# Shaping a nanobody against a DUF4443 domain

The surface we are looking at is made largely of loops, with a proline-rich stretch, a nearby tryptophan and several charged side chains. It belongs to a DUF4443 domain-containing protein from unclassified Candidatus Bathyarchaeota, and our binder was a 122-residue nanobody.

Here is the target: MDEYGFLEVLERVSKRSAPGPHPSFTEAHVLMALEAISRGCVGRFRLSERLGLGPGVARTLIRHLKAEGLIEVSRIGMKLSSLGWKVLGEAESVIAGGAEVPRSPLTPDPSNFAVTVKAGSTIAEKGIERSLICEAVKAGASWVTTLIFEGGGIRMPGSGRVVEGADEALEGLVRKLKPGSGDVIIIGGGENPLAAELGAKMAAITLLRMMTQRQRSDRSPINL

And here is the starting nanobody: QVQLQESGGGLVQAGGSLRLSCAVSGSSFTINYMDWYRQAPGKQRELVASLSSSGTTYYADSVKGRFTITRDNAKNTVYLQMNSLKPEDTAVYYCHAVVLRLGPFYYRDFYWGQGTQVTVSS

Modelled complex:
């Protein structure tokens, strides 16, 4: 599985359904389920509470995880399989860090959570904010703020407006997340901490998927 | 462009009251949040009060019960009513707006006022 192969796995888990209604969980919920199980969340009830999912929805999520071979379930509970650990490791290599962000002038929502997407700046420059916000709202967020780390500072996509120095909370965030040049900082905003984190991670997954589509387009297609 | 114009600052005795105003003007935007920040000498700028477009309010613990943020949609103006003022409230007060930009791109942007001095004498 290549560096971005986890994206296809997350998509299959989130879209795998029997006839009937859509699953009420997103790819961000799938990623966070793997994270929770990796940290000792061994039971369906605790997973349901941690992800803000109803018991039936959590059962469906677990069934999908098991069907994709990502978890093993026994009498004592759930754990990640070897494939589950591999998928999580791949995701963590490109969605780096994770930190709560206090309310700030640029991030005025009640709760804020930030992640870094490795090498995302080229795609972020193309005016994709509406798409990221749309996907994050499906996961429960109110908003997503997209920032580019470049030349030791933080700026807005497109306009290039520098926000460093005007917002002390964002400066503290850079020191905590330690982004590299060309990385994107994604800040999910929501009514509560879970909504903010889900939003940030859903936006990160969406950005990464756009990056893989760009990479395929940048390769000269042969035999098309 | 969005422009913020503050007024209402000044010198007041402890226990007194002031009302700050922030008039918002410009085109091609929708207000998402209107906020008041303050910065005392040698301190970082801190959020004092916030009012969302849905009417939800936030107050810092240091001012809760004493300060009230309101808006007048007809005048496109936000107010900070400050009662029971203390010397600790002495600071430059800044109006801050978070806007949704209208046009081909849809994103948040933010604007600051110039600041207005509030001085509370003991």
């Amino acid at each position: 599985m290549d560096e971005y192969g986890f994206l296809e796995v997350l998509e299959r888990v989130s879209k795998r359904s029997a006839p009937g209604p859509h699953p009420s969980f997103t790819e961000a919920h799938v990623l966070m389920a793997l994270e929770a199980i990796s940290r000792g969340c061994v039971g369906r009830f605790r997973l349901s509470e941690r992800l803000g999912l109803g018991p039936g929805v959590a059962r469906t999520l677990i069934r999908h995880l098991k069907a994709e071979g990502l978890i093993e379930v026994s009498r004592i509970g759930m754990k990640l399989s070897s494939l589950g650990w591999k998928v999580l490791g791949e995701a963590e290599s490109v969605i780096a860090g994770g930190a709560e962000v206090p309310r700030s002038p640029l991030t005025p929502d009640p709760s804020n959570f930030a992640v870094t997407v490795k090498a995302g700046s080229t795609i972020a420059e193309k005016g994709i904010e509406r798409s990221l916000i749309c996907e994050a709202v499906k996961a429960g967020a109110s908003w997503v703020t997209t920032l580019i780390f470049e030349g030791g500072g933080i700026r807005m996509p497109g306009s290039g407006r520098v926000v460093e120095g005007a917002d002390e909370a964002l400066e503290g965030l850079v020191r905590k997340l330690k982004p590299g040049s060309g990385d994107v900082i994604i800040i999910g905003g929501g009514e509560n901490p879970l909504a903010a984190e889900l939003g940030a991670k859903m936006a990160a997954i969406t950005l990464l998927r756009m990056m893989t589509q760009r990479q395929r387009s940048d390769r000269s297609p042969i035999n098309l | 462009q969005v422009q913020l114009q503050e007024s209402g600052g000044g010198l007041v005795q402890a226990g007194g009251s002031l009302r700050l105003s922030c008039a918002v003007s410009g085109s091609s935007f929708t207000i998402n949040y209107m906020d008041w920040y303050r910065q005392a000498p040698g301190k970082q700028r801190e959020l004092v009060a916030s009012l969302s477009s849905s009417g939800t309010t936030y107050y810092a613990d240091s001012v809760k019960g004493r300060f009230t943020i309101t808006r007048d949609n007809a005048k496109n103006t936000v107010y900070l009513q400050m009662n029971s003022l203390k010397p600790e409230d002495t600071a430059v007060y800044y109006c801050h707006a978070v806007v949704l930009r209208l046009g081909p791109f849809y994103y948040r942007d933010f604007y600051w006022g110039q600041g207005t001095q509030v001085t509370v004498s003991s």

Every structure and outcome I will describe was computed, not measured. Numbering runs sequentially along each chain rather than by an antibody scheme. Each variant was made from the best design so far, which I will call the parent.

## 1. R108F and F110G

We begin in the binder's CDR3 loop. Arg108 lay against target Pro108 and Trp143 and formed a salt bridge with target Asp109, while Phe110 rested on target Leu106 and Arg161.

Predicted binding strength for this variant was far lower than for the parent, which stayed. No reliable pose emerged. Losing a charge pair and an aromatic contact together probably cost too much.

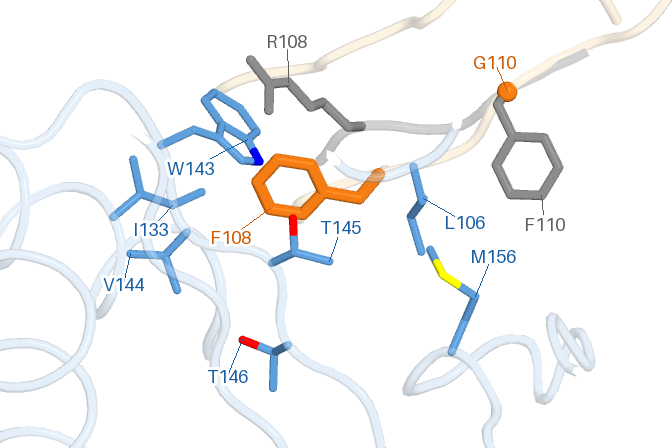
R108F and F110G laid onto the parent's pose near target Leu106, Trp143 and Met156, with old side chains gray, new ones orange and target residues blue. The close-ups each come from a single predicted structure, whose polar contacts are dashed; some don't hold up in repeat predictions, and the text doesn't count them.

## 2. Y58I and Y107F

Binder Tyr58, in CDR2, leaned on target Arg103, and Tyr107, in CDR3, on target Met156.

Modelled binding after these changes remained comparable, and neither was kept. Ile58 only grazed Arg103, while Phe107 still met Met156, suggesting that the hydroxyl was dispensable. Elsewhere, binder Asp35 gained a salt bridge to target Arg103, and binder Gln44 a hydrogen bond to target Glu168, perhaps offsetting the smaller side chain at 58.

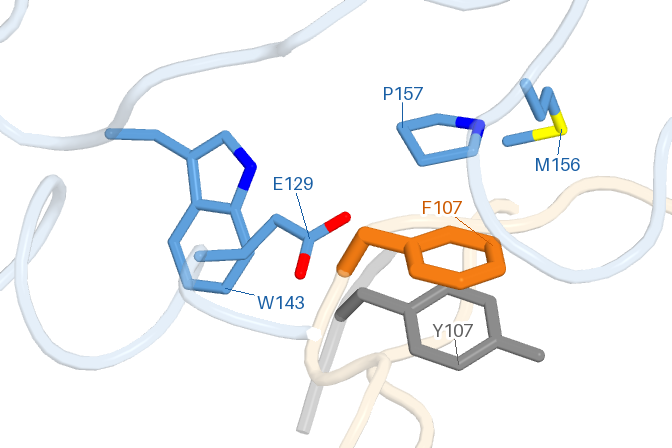
Y107F beside target Trp143, Met156 and Pro157.

## 3. Y33L and F110G

Binder Tyr33, in CDR1, sat against target Pro108, and Phe110 against target Leu106 and Arg161.

With these changes in place, the nanobody was predicted to bind far more loosely, so the parent stood. The variant could not be placed with confidence. Aromatic rings pack well against proline and leucine, and removing both rings plausibly left those surfaces poorly covered.

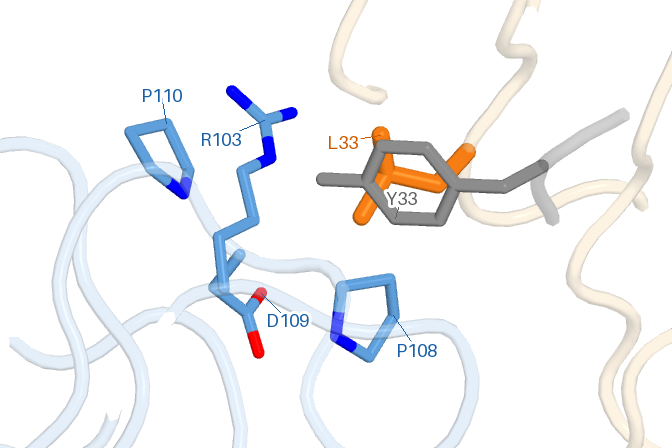
Y33L near target Pro108, Asp109 and Pro110.

## 4. Y58L and D109Y

Binder Tyr58 touched target Arg103, and the binder's own Asp109, in CDR3, formed a salt bridge with target Arg161.

Computed binding strength came out lower than for the parent, and the variant was dropped. Its pose was uncertain. Because a similar side chain at 58 was tolerated in variant 2, I suspect the lost charge pair, although it was never tested alone.

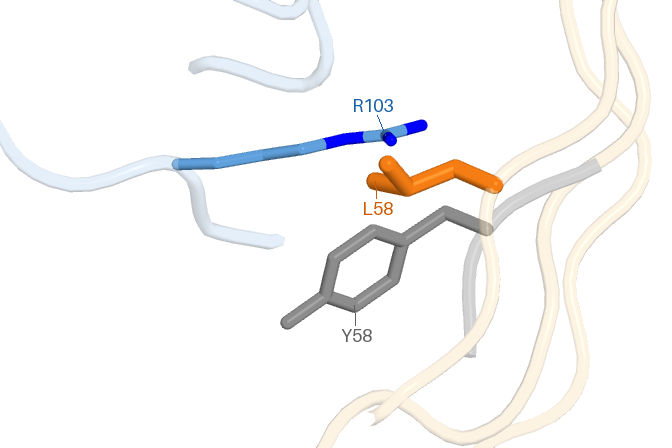
Y58L next to target Arg103.

## 5. Y33K and F110K

Here lysines replaced two binder rings: Tyr33, which met target Pro108, and Phe110, which met target Leu106 and Arg161.

Predicted binding deteriorated sharply, and the parent remained. There was no trustworthy pose to inspect. Lysine is probably a poor cover for nonpolar surfaces, and at 110 it may also have been repelled by the target's arginine.

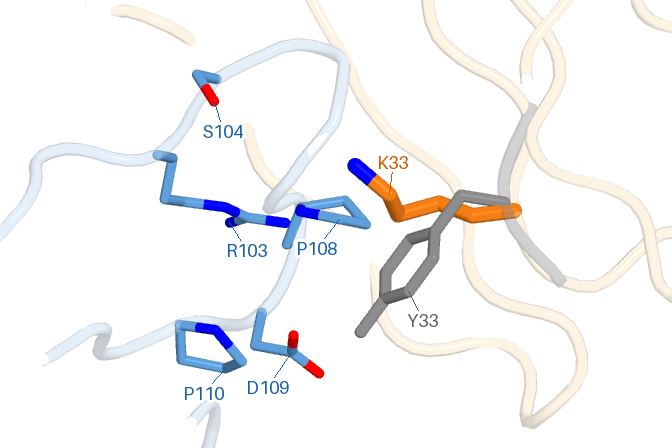
Y33K laid onto the parent's pose near target Arg103, Pro108 and Asp109.

## 6. Y33H and R108D

Binder Tyr33 and Arg108 shared target Pro108, with the arginine also reaching target Trp143 and Asp109.

Carrying this pair, the nanobody was expected to hold the target much more weakly, and both changes were discarded. No dependable arrangement appeared. Reversing the charge would set an acid near target Asp109, a likely penalty, though the smaller ring at 33 may have contributed.

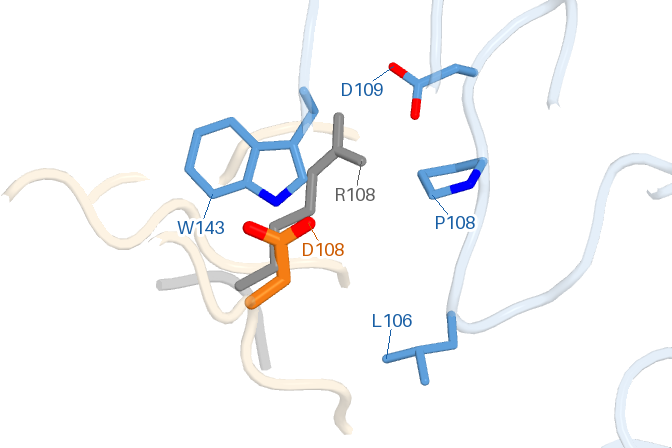
R108D overlaid on the parent's pose beside target Pro108, Asp109 and Trp143.

## 7. Y106P and R108F

In CDR3, Tyr106 lay on target Arg130 and Trp143. Binder Arg108 touched that same tryptophan, along with target Pro108 and Asp109.

Modelled binding strength fell far below that of the parent, which we kept. The pose was unresolved. Phenylalanine cannot make arginine's salt bridge, and proline restricts the backbone, so this variant alone could not tell us which mattered.

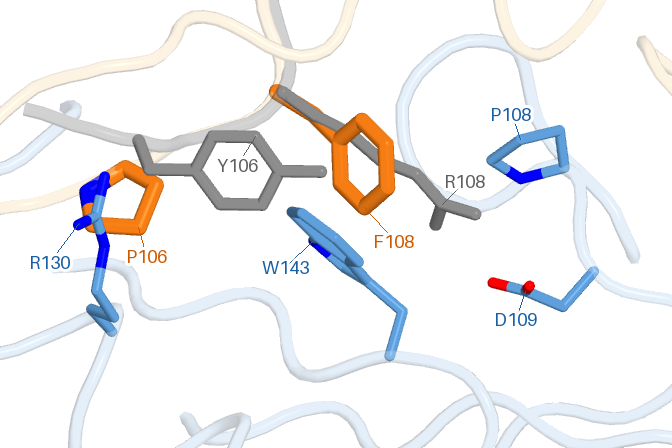
R108F and Y106P laid onto the parent's pose among target Pro108, Asp109, Arg130 and Trp143.

## 8. R108F and F110W

Both new side chains were aromatic. They replaced binder Arg108, on target Pro108, Asp109 and Trp143, and binder Phe110, on target Leu106 and Arg161.

Computed binding worsened greatly, leaving the parent in place. No convincing complex formed. A ring at 110 did not rescue a design carrying R108F, though tryptophan's bulk could have been a problem of its own.

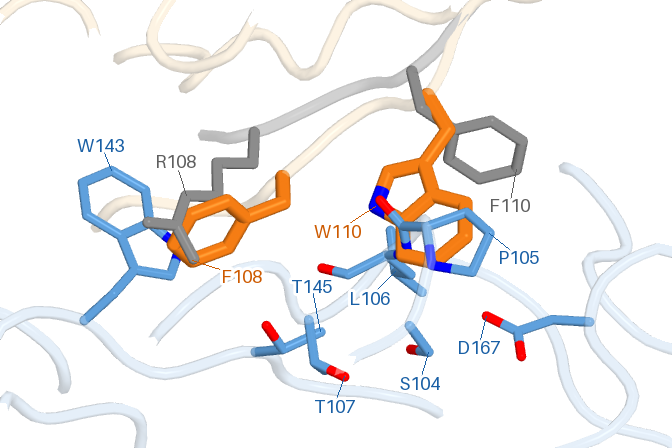
R108F and F110W overlaid on the parent's pose near target Pro105, Leu106 and Trp143.

## 9. Y58D and R108K

Binder Tyr58 rested on target Arg103, while Arg108 paired with target Asp109 and covered target Pro108 and Trp143.

Once these changes were made, the predicted grip was far looser, and neither went forward. The pose was again unreliable. Lysine keeps the charge but lacks arginine's flat guanidinium group, so shape may matter here, although the acid at 58 could also be responsible.

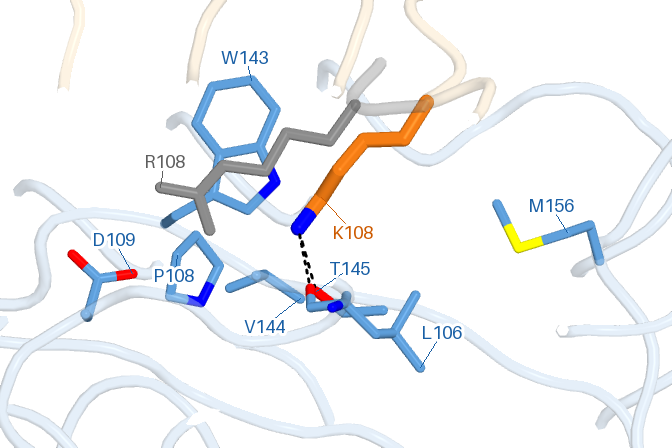
R108K with target Pro108, Asp109 and Trp143.

## 10. G103D and Y106P

In CDR3, Gly103 had no lasting contact with the target, whereas Tyr106 touched target Arg130 and Trp143.

Predicted binding strength was higher, and this variant became the parent. Asp103 still had no steady partner, Pro106 kept only Arg130, and binder Tyr107 lost its packing against target Met156. These contacts do not explain the gain; perhaps the two changes stiffened the loop. Looking back, R108F became the likelier culprit in variant 7.

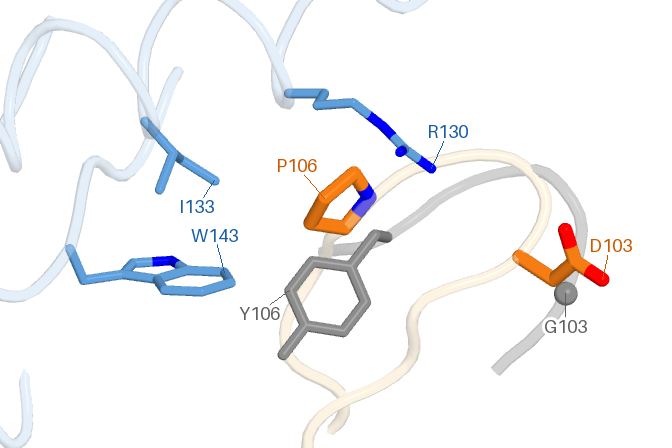
Y106P and G103D near target Arg130, Ile133 and Trp143.

## 11. P104I and Y107G

Both CDR3 residues made only glancing contact, Pro104 with target Arg130 and Tyr107 with target Trp143.

Modelled binding stayed about level, and the parent was retained. Ile104 and Gly107 brushed the same partners, suggesting that neither old side chain carried much of the interface.

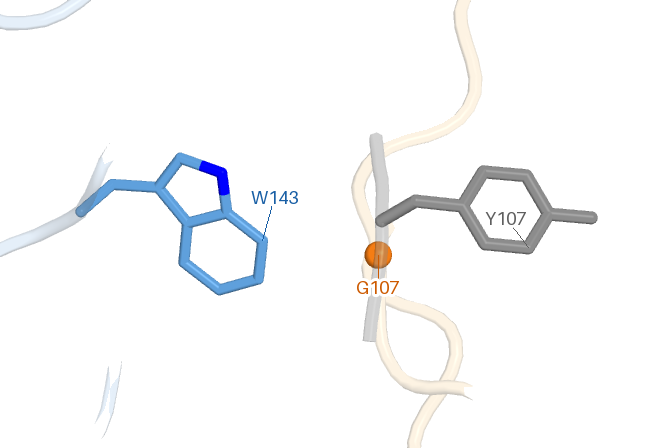
Y107G beside target Trp143.

## 12. Y33K and R108H

In this parent, binder Tyr33 and Arg108 both touched target Pro108 and both engaged target Asp109, by a hydrogen bond and a salt bridge respectively. The arginine also lay on target Trp143.

With both replaced, the nanobody was predicted to bind far less tightly, and the variant was set aside. Its position could not be established. Histidine is shorter and mostly neutral, and lysine has no ring, so the hold on this target loop was probably lost.

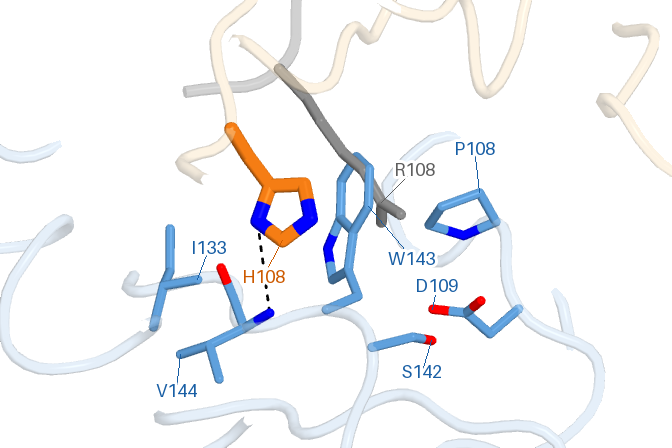
R108H near target Pro108, Asp109 and Trp143.

## 13. H96Y and P104M

His96, at the base of CDR3, sat against target Pro105, and binder Pro104 skimmed target Arg130.

Computed binding strength was far higher, making this the new parent. Tyr96 stayed on Pro105, hydrogen-bonded to its backbone and also reached target Val163. Met104 made no steady contact, and binder Phe110 gave up a contact it had with target Pro105. Tyrosine's longer reach is a plausible explanation, but the two changes were not separated.

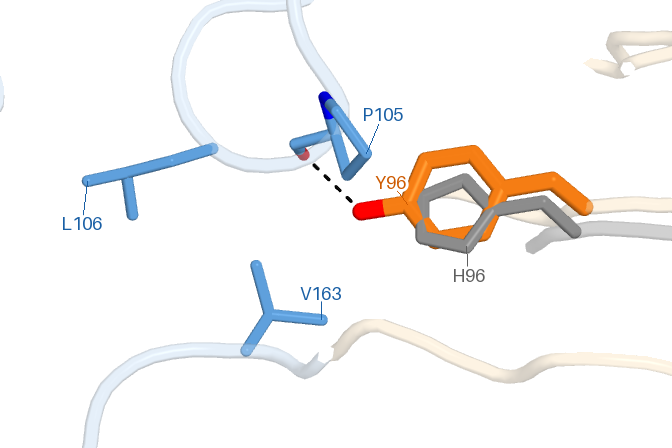
H96Y with target Pro105, Leu106 and Val163.

## 14. Y96W and V98K

Binder Tyr96 held target Pro105 and Val163, and nearby Val98, also in CDR3, touched target Pro108.

Predicted binding after these changes deteriorated severely, so the parent stood. No credible pose was found. Tryptophan is bulkier and lacks the hydroxyl, while lysine brings charge to a nonpolar contact, and either could have spoiled the fit.

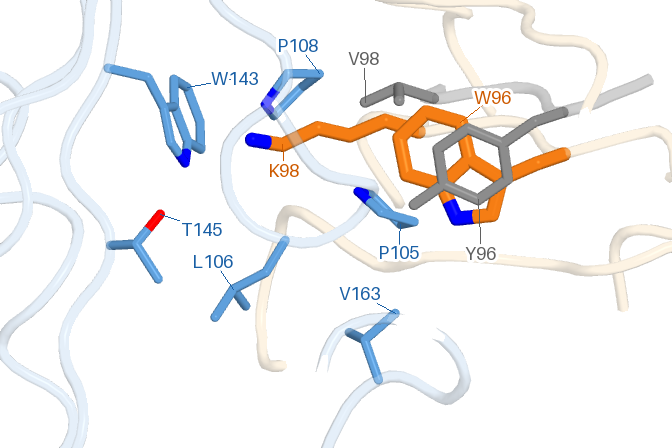
Y96W and V98K near target Pro105, Pro108 and Val163.

## What this target wants

The best design was variant 13, carrying H96Y, G103D, P104M and Y106P. Its interface was modelled with confidence, and its predicted binding was far better than at the start.

Here is its sequence: QVQLQESGGGLVQAGGSLRLSCAVSGSSFTINYMDWYRQAPGKQRELVASLSSSGTTYYADSVKGRFTITRDNAKNTVYLQMNSLKPEDTAVYYCYAVVLRLDMFPYRDFYWGQGTQVTVSS

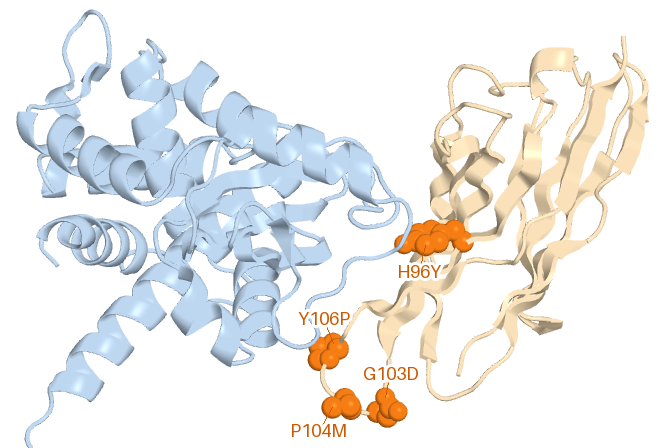
The whole final complex, with the target pale blue, the binder pale orange and side chains that differ from the start as orange spheres.

The predictions favor covering the target's prolines with rings and nonpolar side chains. Binder Tyr37, Tyr96 and Trp112 surrounded target Pro105, with Tyr96 also bonding to its backbone, while binder Tyr33 and Val98 met target Pro108. Binder Phe110 lay on target Val163, and Leu100 on target Trp143.

They also favor arginine at binder 108, which combined packing with a salt bridge to target Asp109. Binder Arg45 supplied another bridge, to target Glu164. Binder positions 104 and 107 looked permissive, and Asp103 with Pro106 was favored as a pair.

What should we avoid? Every variant that replaced binder Tyr33, Arg108 or Phe110 was predicted to bind far worse, as was Y96W with V98K. Those changes always came in pairs, so individual blame is uncertain, but the predictions favor preserving these residues and keeping new charges off the nonpolar contacts.